# Fitting a minibinder to a Rhodococcus NTF2 family protein

The surface this binder covers spans helices, strands and loops of a nuclear transport factor 2 family protein from an unclassified Rhodococcus. It mixes aromatic, aliphatic and charged side chains.

Target sequence: MNNPRAHAASRATARETVERYYELIDNGEVEAIDTFVVEHFSADSFVHRPESLRGGGRLDGLERVRRFSTSAAKHSGGPGAMRIGTVLVDPCADGWNILVELHFRIGDNWSRAMEWWTFHDGKATGIQAFYWDTAAMLAPASANVETV

The 66-residue starting binder: MSEAAKKVFEVYDEAIARLREKHGDDFDEDDPDPDELMEVGKDVIKDRGLSSDYRRLLAILVFFGM

A model of the two together, with the target as the first chain:
């Protein structure tokens, strides 16, 4: 039987984990993000981005998630180009689904994505990314696009 | 596509090409070492005379997908 206080605390902890992850990366906190990932992600956690995009694919396991996260923080270049919008937290049988509206700056423009986090037994088990404008992201680097 | 996005794509593609040359048969372009990719990408940015601000754009591509 669920303890209402434990259930509410679990929900709040999952949401805080998501928000802190992005904050640590955007602020370039390399050592802090590594310790954070070890503490809050499951051993078989993954990060998955569409395989057709540059940088895409599936990174399986805590060691790859750690390397990905520390490299992202190390190379962030400073805060302010990545922002969280709406955060939706929904229960599932064994934990939480958290959908994060993410905005990131590309040159003079803002782009957006939704990132779907899953939590199980108090740990993040996965992040899946969905991008608003995949056609722009699939274009060849040298292609003649509408702005040329 | 913005001029900045186009240039970041070119930087990424060149960085991958350099890594493929360096590692040969051992290189998996679907799972490059992200630290090494970023370091080679910084070299490409410098070699092409692009602003160091392109480091942040490349990181967004590599770690968040664009």
């Amino acid at each position: 039987m669920n303890n209402p206080r434990a259930h509410a605390a679990s929900r709040a902890t999952a949401r805080e984990t998501v928000e802190r992850y992005y904050e640590l990366i955007d602020n370039g906190e390399v050592e802090a993000i590594d310790t954070f990932v070890v503490e809050h992600f499951s051993a078989d956690s993954f990060v998955h981005r569409p395989e057709s995009l540059r940088g895409g694919g599936r990174l399986d396991g805590l060691e790859r998630v750690r390397r990905f996260s520390t490299s992202a923080a190390k190379h962030s270049g400073g805060p302010g180009a990545m922002r969280i919008g709406t955060v939706l937290v929904d229960p599932c049988a064994d934990g939480w689904n958290i959908l994060v509206e993410l905005h990131f700056r590309i040159g003079d423009n803002w782009s957006r994505a939704m990132e779907w986090w899953t939590f199980h037994d108090g740990k993040a088990t996965g992040i899946q990314a969905f991008y608003w404008d995949t056609a722009a992201m699939l274009a060849p680097a040298s292609a003649n696009v509408e702005t040329v | 596509m913005s001029e900045a996005a186009k240039k970041v794509f070119e930087v990424y593609d060149e960085a991958i090409a350099r890594l493929r040359e360096k590692h040969g048969d051992d290189f998996d372009e679907d799972d490059p070492d992200p630290d090494e990719l970023m370091e080679v990408g910084k070299d490409v940015i410098k070699d092409r005379g692009l602003s160091s601000d392109y480091r942040r754009l490349l990181a967004i591509l590599v770690f968040f997908g664009m």

All structures and changes in binding described here are computed, and none has been checked by experiment. Each design makes replacements in the working design, the best binder so far. Initially that is the starting binder, which the model cannot place reliably on the target.

## Design 1

What happens with M to E at position 1 and K to I at position 6, where the old contacts are unknown?

The pair is predicted to weaken binding. The binder still has no dependable placement, so contacts cannot explain why.

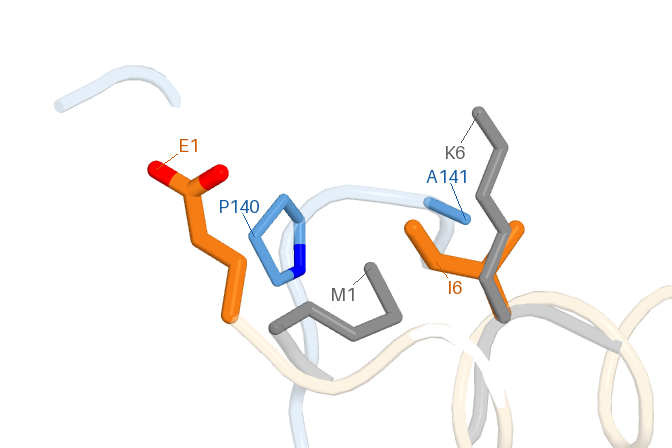
M to E at position 1 and K to I at position 6 near target P140 and A141, with old side chains gray (overlaid on the new pose), new ones orange and target residues blue. Each close-up shows one of several predicted models, with close polar atoms joined by dashes; the description keeps to bonds found in a majority of the models.

## Design 2

Do F to Y at position 9 and E to L at position 10, both in helix 1 without known partners, make a difference?

Predicted binding stays about the same. Placement remains uncertain, and neither replacement is kept.

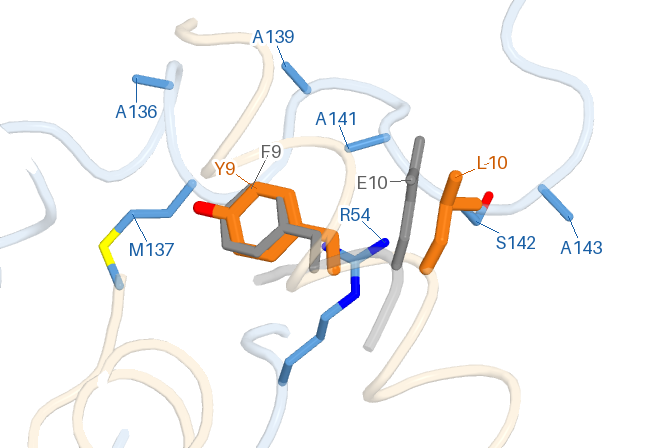
F to Y at position 9 and E to L at position 10, with target R54, M137 and A139.

## Design 3

What about L to F at position 61 in helix 3 and F to H at position 64 just beyond it, also without known partners?

Expected affinity is essentially unchanged. No clear interface emerges, and the starting binder stays.

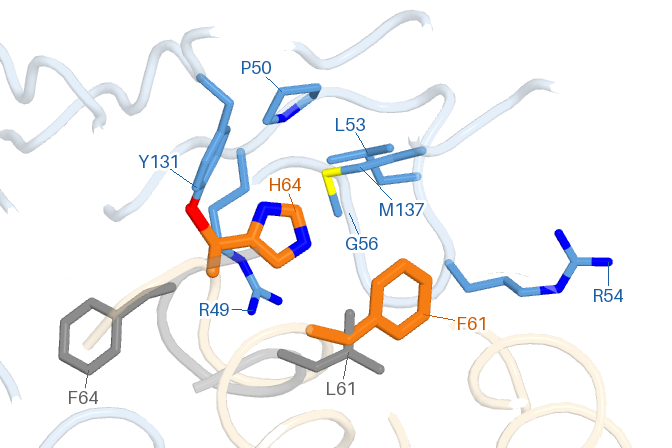
L to F at position 61 and F to H at position 64, with target R49, R54 and Y131.

## Design 4

How does the unplaced binder respond to A to H at position 5 and Y to E at position 12, both in helix 1?

It underperforms in silico, with no trustworthy contacts to supply a reason.

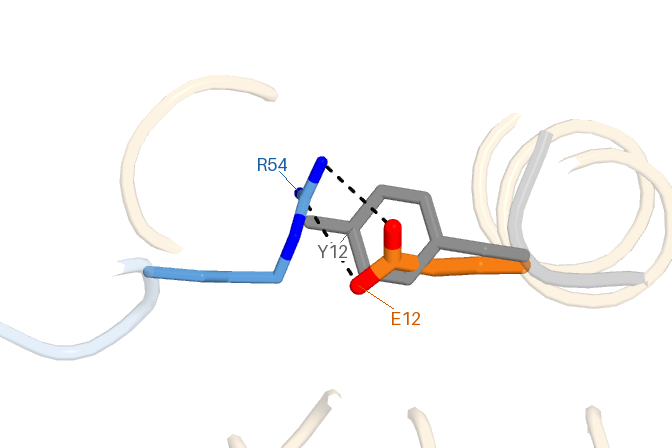
Y to E at position 12 beside target R54, with the old binder overlaid.

## Design 5

What follows from A to P at position 4 in helix 1 and G to R at position 65 in the tail, neither with established contacts?

The predicted effect is negative, and placement stays unresolved. Proline may disturb the helix, but its effect is not isolated.

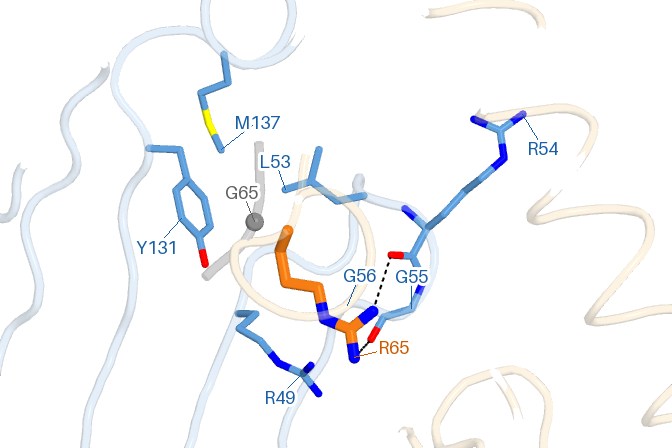
G to R at position 65, with target R49, R54 and Y131.

## Design 6

With contacts still unknown, what comes of Y to F at position 12, D to K at loop position 30 and F to R at position 64?

This combination is expected to enhance affinity and becomes the working design. The binder now has a defined position: its F12 rests against target R54 and G55, while its R64 lies against target Y131 and makes a backbone hydrogen bond to it. Binder K30 only grazes the target, so the other two seem likelier contributors, though none is tested alone.

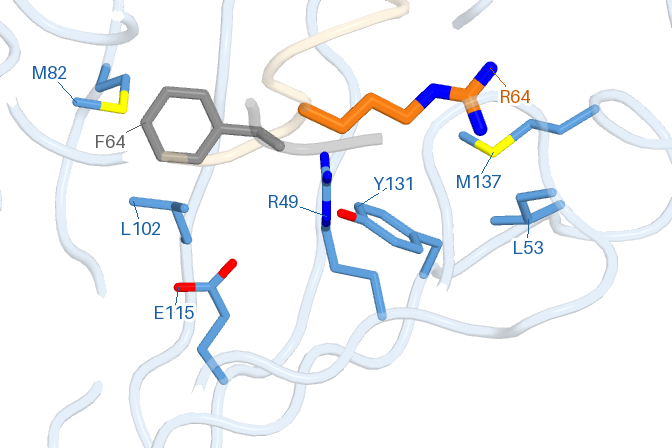
F to R at position 64, with target R49, E115 and Y131.

## Design 7

Binder F9 touches target R54, while M66, at the end of the tail, has no steady partner. What do F to Y at position 9 and M to L at position 66 do?

They are predicted to strengthen binding, and both carry forward. Y9 keeps the R54 contact, joined by binder D13, and L66 meets target F104, Y131 and M137. Covering this hydrophobic patch plausibly secures the tail.

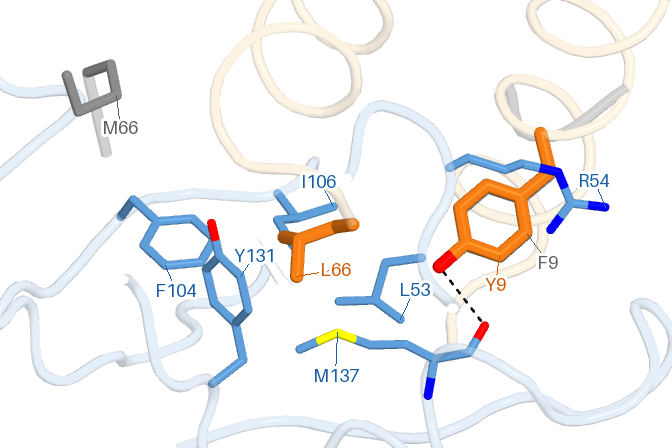
F to Y at position 9 and M to L at position 66 near target R54, F104, Y131 and M137, with the old binder overlaid.

## Design 8

Binder F12, D13 and L61 all touch target R54, with D13 forming a salt bridge. How do F to Y at position 12, D to P at position 13 and L to Q at position 61 fare?

By the model, this design is far less likely to bind, and its placement becomes unreliable. Proline removes the bridging charge and may kink helix 1, although the other replacements could share the blame.

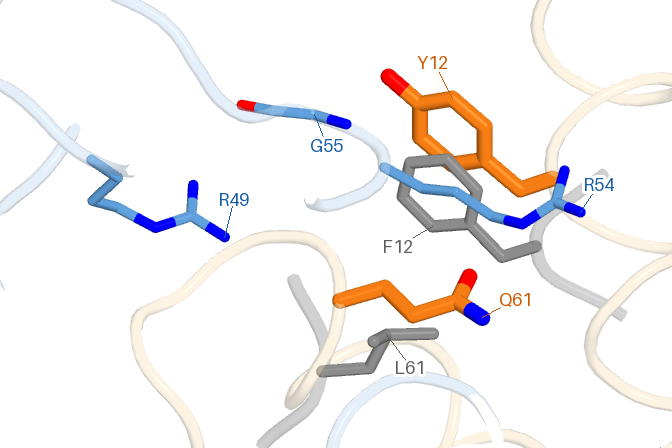
F to Y at position 12 and L to Q at position 61, with target R49, R54 and G55.

## Design 9

Binder S2 has no steady partner, D31 forms salt bridges with target R64 and R67, and P34 in helix 2 touches target R67 and S71. What about S to L at position 2, D to E at position 31 and P to Y at position 34?

They are expected to reduce affinity sharply, and no reliable interface remains. Glutamate preserves the charge, so its extra length or the tyrosine's bulk may spoil the fit against the target helix.

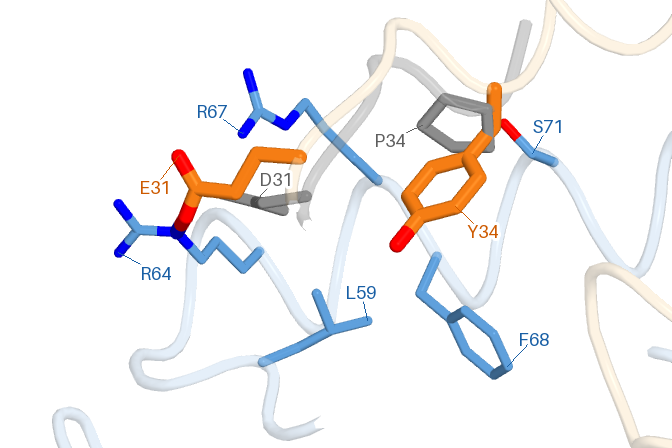
D to E at position 31 and P to Y at position 34, with target R64, R67 and S71.

## Design 10

Binder M1 brushes target L138 and A139, and R56 in helix 3 touches target G77. What happens with M to P at position 1 and R to H at position 56?

The predicted effect is strongly negative. Neither new residue holds a steady contact, but such modest losses hardly explain so large a drop.

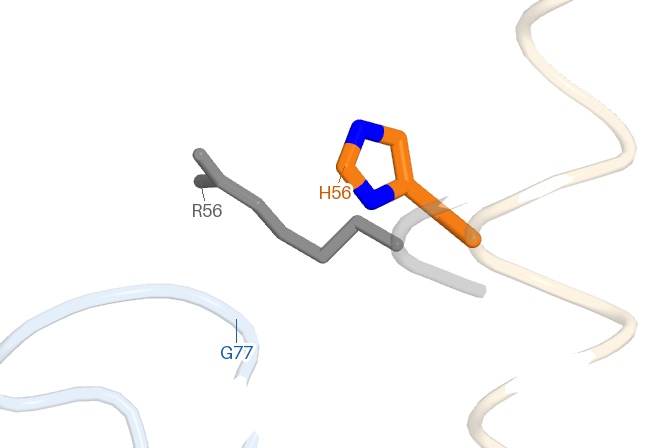
R to H at position 56, with target G77.

## Design 11

In helix 3, binder A59 touches target H75 and L61 touches target R54. What comes of A to W at position 59 and L to V at position 61?

The result outperforms the working design in silico and takes its place. V61 retains R54, while W59 reaches target I25, A72, H75, S76 and M82 and hydrogen-bonds to the A72 backbone. The large ring probably fills space that alanine leaves open. Other contacts shift too, including a new salt bridge from binder D35 to target K74.

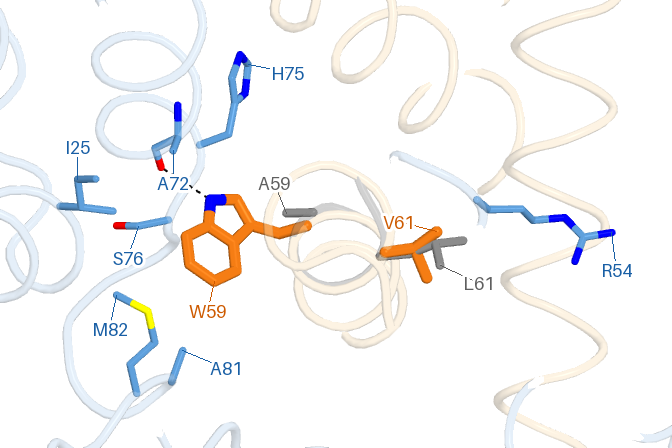
A to W at position 59 and L to V at position 61, with target I25, R54, A72 and H75.

## Design 12

Binder P32 grazes target R67, M38 touches target H75, and F63 sits against target F68, S71 and A72. How do P to A at position 32, M to S at position 38 and F to W at position 63 fare?

Binding is predicted to weaken greatly, and the model no longer settles on a placement. Tryptophan may crowd the target helix, while serine may be too small to cover H75.

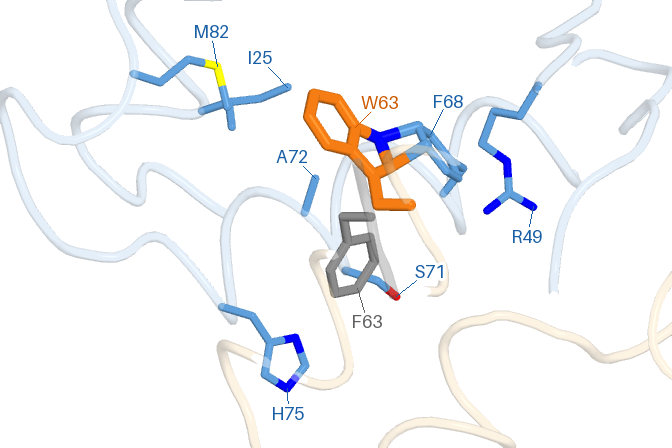
F to W at position 63, with target F68, S71 and A72.

## Design 13

Binder F63 faces that same helix, while R64 has a salt bridge to target E115 and a backbone bond to Y131. What about F to W at position 63 with R to W at position 64?

This design underperforms badly in silico, and the binder shifts. W63 loses target S71. W64 meets a hydrophobic patch including target M82, L102 and F104 but forfeits the salt bridge. The added bulk apparently cannot offset these losses.

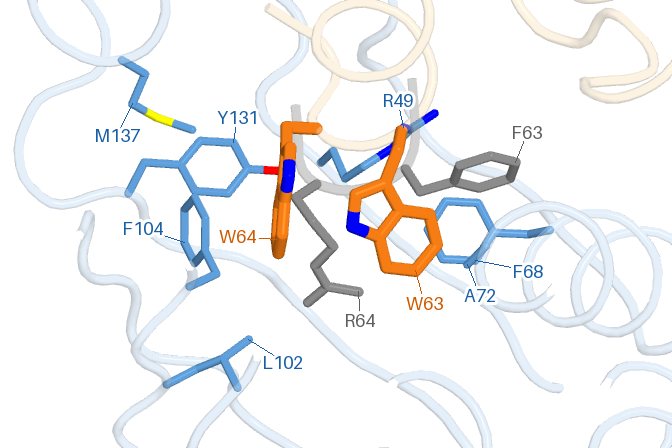
F to W at position 63 and R to W at position 64, with target F68, A72, F104 and Y131.

## Design 14

Binder M1 skims the target around L138, and K42 in helix 2 hydrogen-bonds to target H75. What follows from M to P at position 1 and K to Y at position 42?

The model rates this design more likely to bind, and both replacements stay. P1 has no steady partner, whereas Y42 keeps the hydrogen bond and also leans against H75, a plausible source of the gain. Binder Y9 picks up target L138.

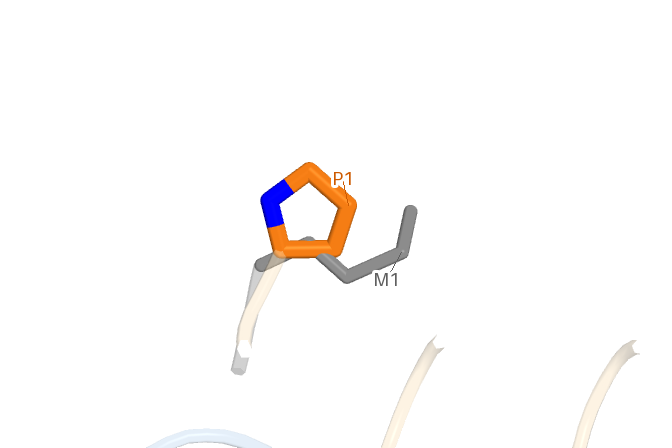
M to P at position 1, with the old binder overlaid and no target residue close enough to draw.

## Design 15

Binder A4 touches target S142, and L57 in helix 3 touches target V145. Do A to Y at position 4 and L to M at position 57 matter?

Predicted affinity holds roughly level, so the working design stands. The binder shifts, bringing Y4 to target G107 and M57 to target I106 and G107, apparently an even exchange of contacts.

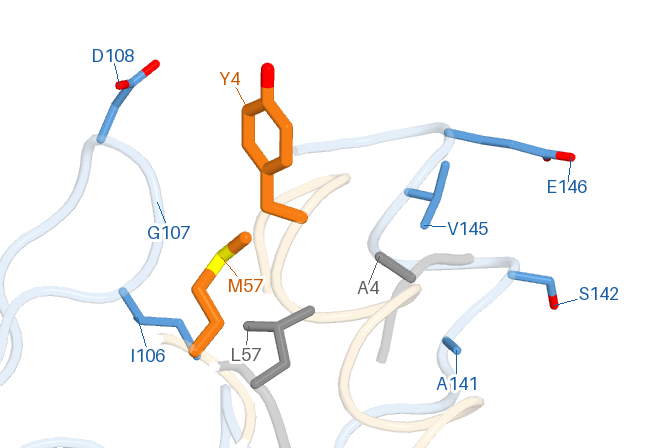
A to Y at position 4 and L to M at position 57, with target I106, G107, S142 and V145.

## Design 16

Binder F12 touches target R54 and G55, W59 covers target A72, H75 and S76, and R64 pairs with target E115. What do F to Y at position 12, W to A at position 59 and R to F at position 64 do?

Together they are expected to reduce affinity. Y12 adds a hydrogen bond to the target's G55 backbone, but A59 scarcely reaches H75, and F64 touches target M82, F104 and Y131 without a salt bridge. Losing the tryptophan ring and the charge probably outweighs the additions.

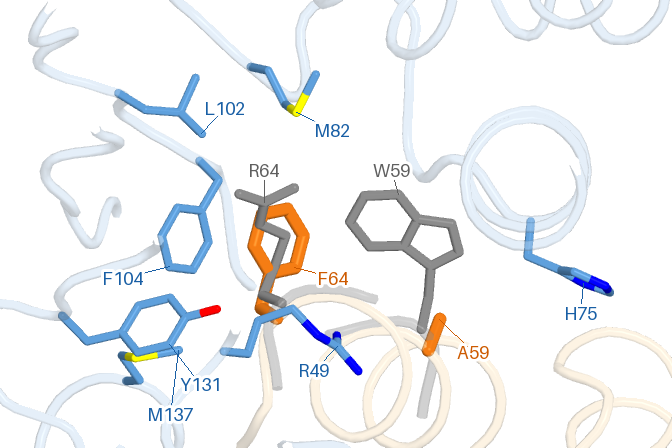
W to A at position 59 and R to F at position 64, with target H75, M82, F104 and Y131.

## Design 17

Binder E3 grazes target E146, D35 in helix 2 engages target S71, K74 and H75, and F63 meets target F68, S71 and A72. What happens with E to R at position 3, D to E at position 35 and F to V at position 63?

The model predicts much weaker binding. R3 stays peripheral and E35 keeps its partners, but V63 loses target S71, and binder D31 loses its salt bridge to target R67. Both larger and smaller residues at position 63 accompany steep drops, suggesting that phenylalanine fits closely, though it is never replaced alone.

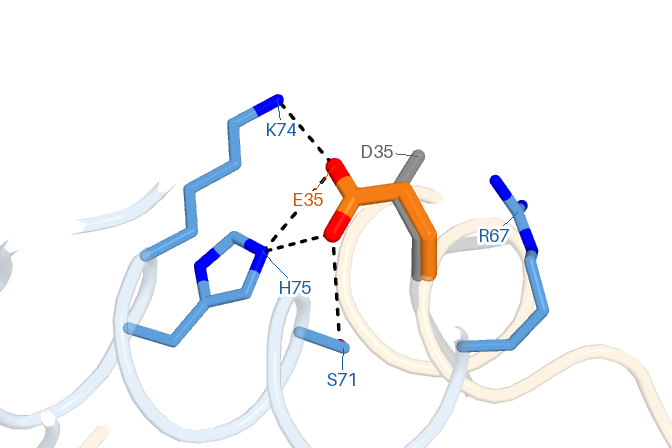
D to E at position 35, with target R67, S71, K74 and H75.

## Design 18

Binder D25, in a loop, has no steady partner, and R56 now hydrogen-bonds to the backbone of target R105. What comes of D to P at position 25 and R to H at position 56?

The predicted effect is positive, and both are kept. H56 preserves the bond, P25 makes no steady contact, and binder L66 loses target Y131, so contacts do not explain the gain. Proline might stiffen the loop. Both replacements from design 10 are now present, suggesting that their effects depend on the surrounding sequence.

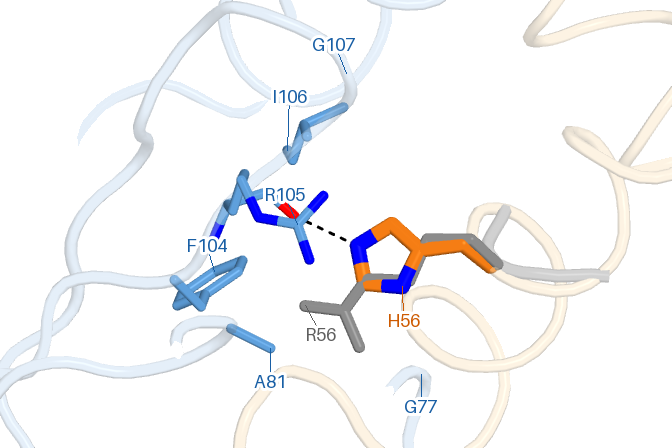
R to H at position 56, with target G77, F104, R105 and I106.

## What the target wants

Design 18 is the best overall, far outperforming the starting binder in silico with a confidently modelled interface.

Its sequence: PSEAAKKVYEVFDEAIARLREKHGPDFDEKDPDPDELMEVGYDVIKDRGLSSDYRHLLWIVVFRGL

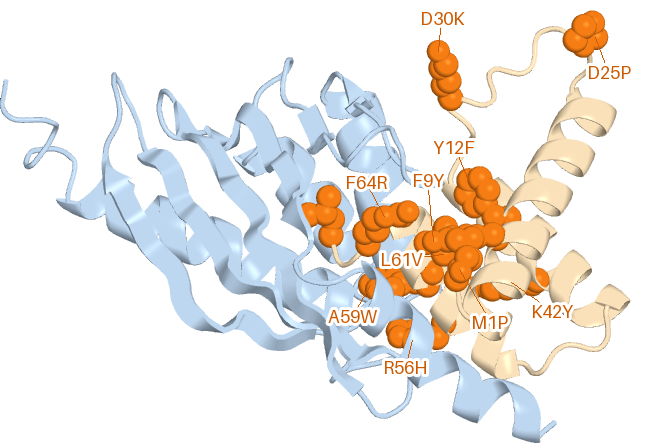
The whole final complex, with the target pale blue, the binder pale orange and side chains that differ from the start as orange spheres.

The predictions favor aromatic side chains against the target helix around F68 to H75: binder W59 and Y42, which combine packing with hydrogen bonds, and F63. Along the same helix, they favor short acidic residues, with binder D31 facing target R64 and R67 and binder D35 facing target K74, supported by compact P34 and hydrophobic M38.

Around target R54, the favored binder offers rings at positions 9 and 12, an acid at 13 and an aliphatic residue at 61. Its tail carries arginine at 64, against target Y131, and leucine at 66, which finally rests against target R49, F68 and E115.

The predictions argue against resizing binder position 63, shrinking 38 or 59, putting proline at 13, enlarging 31 and 34, or trading arginine at 64 for an aromatic residue. Because the replacements come in groups, each of these preferences remains an inference.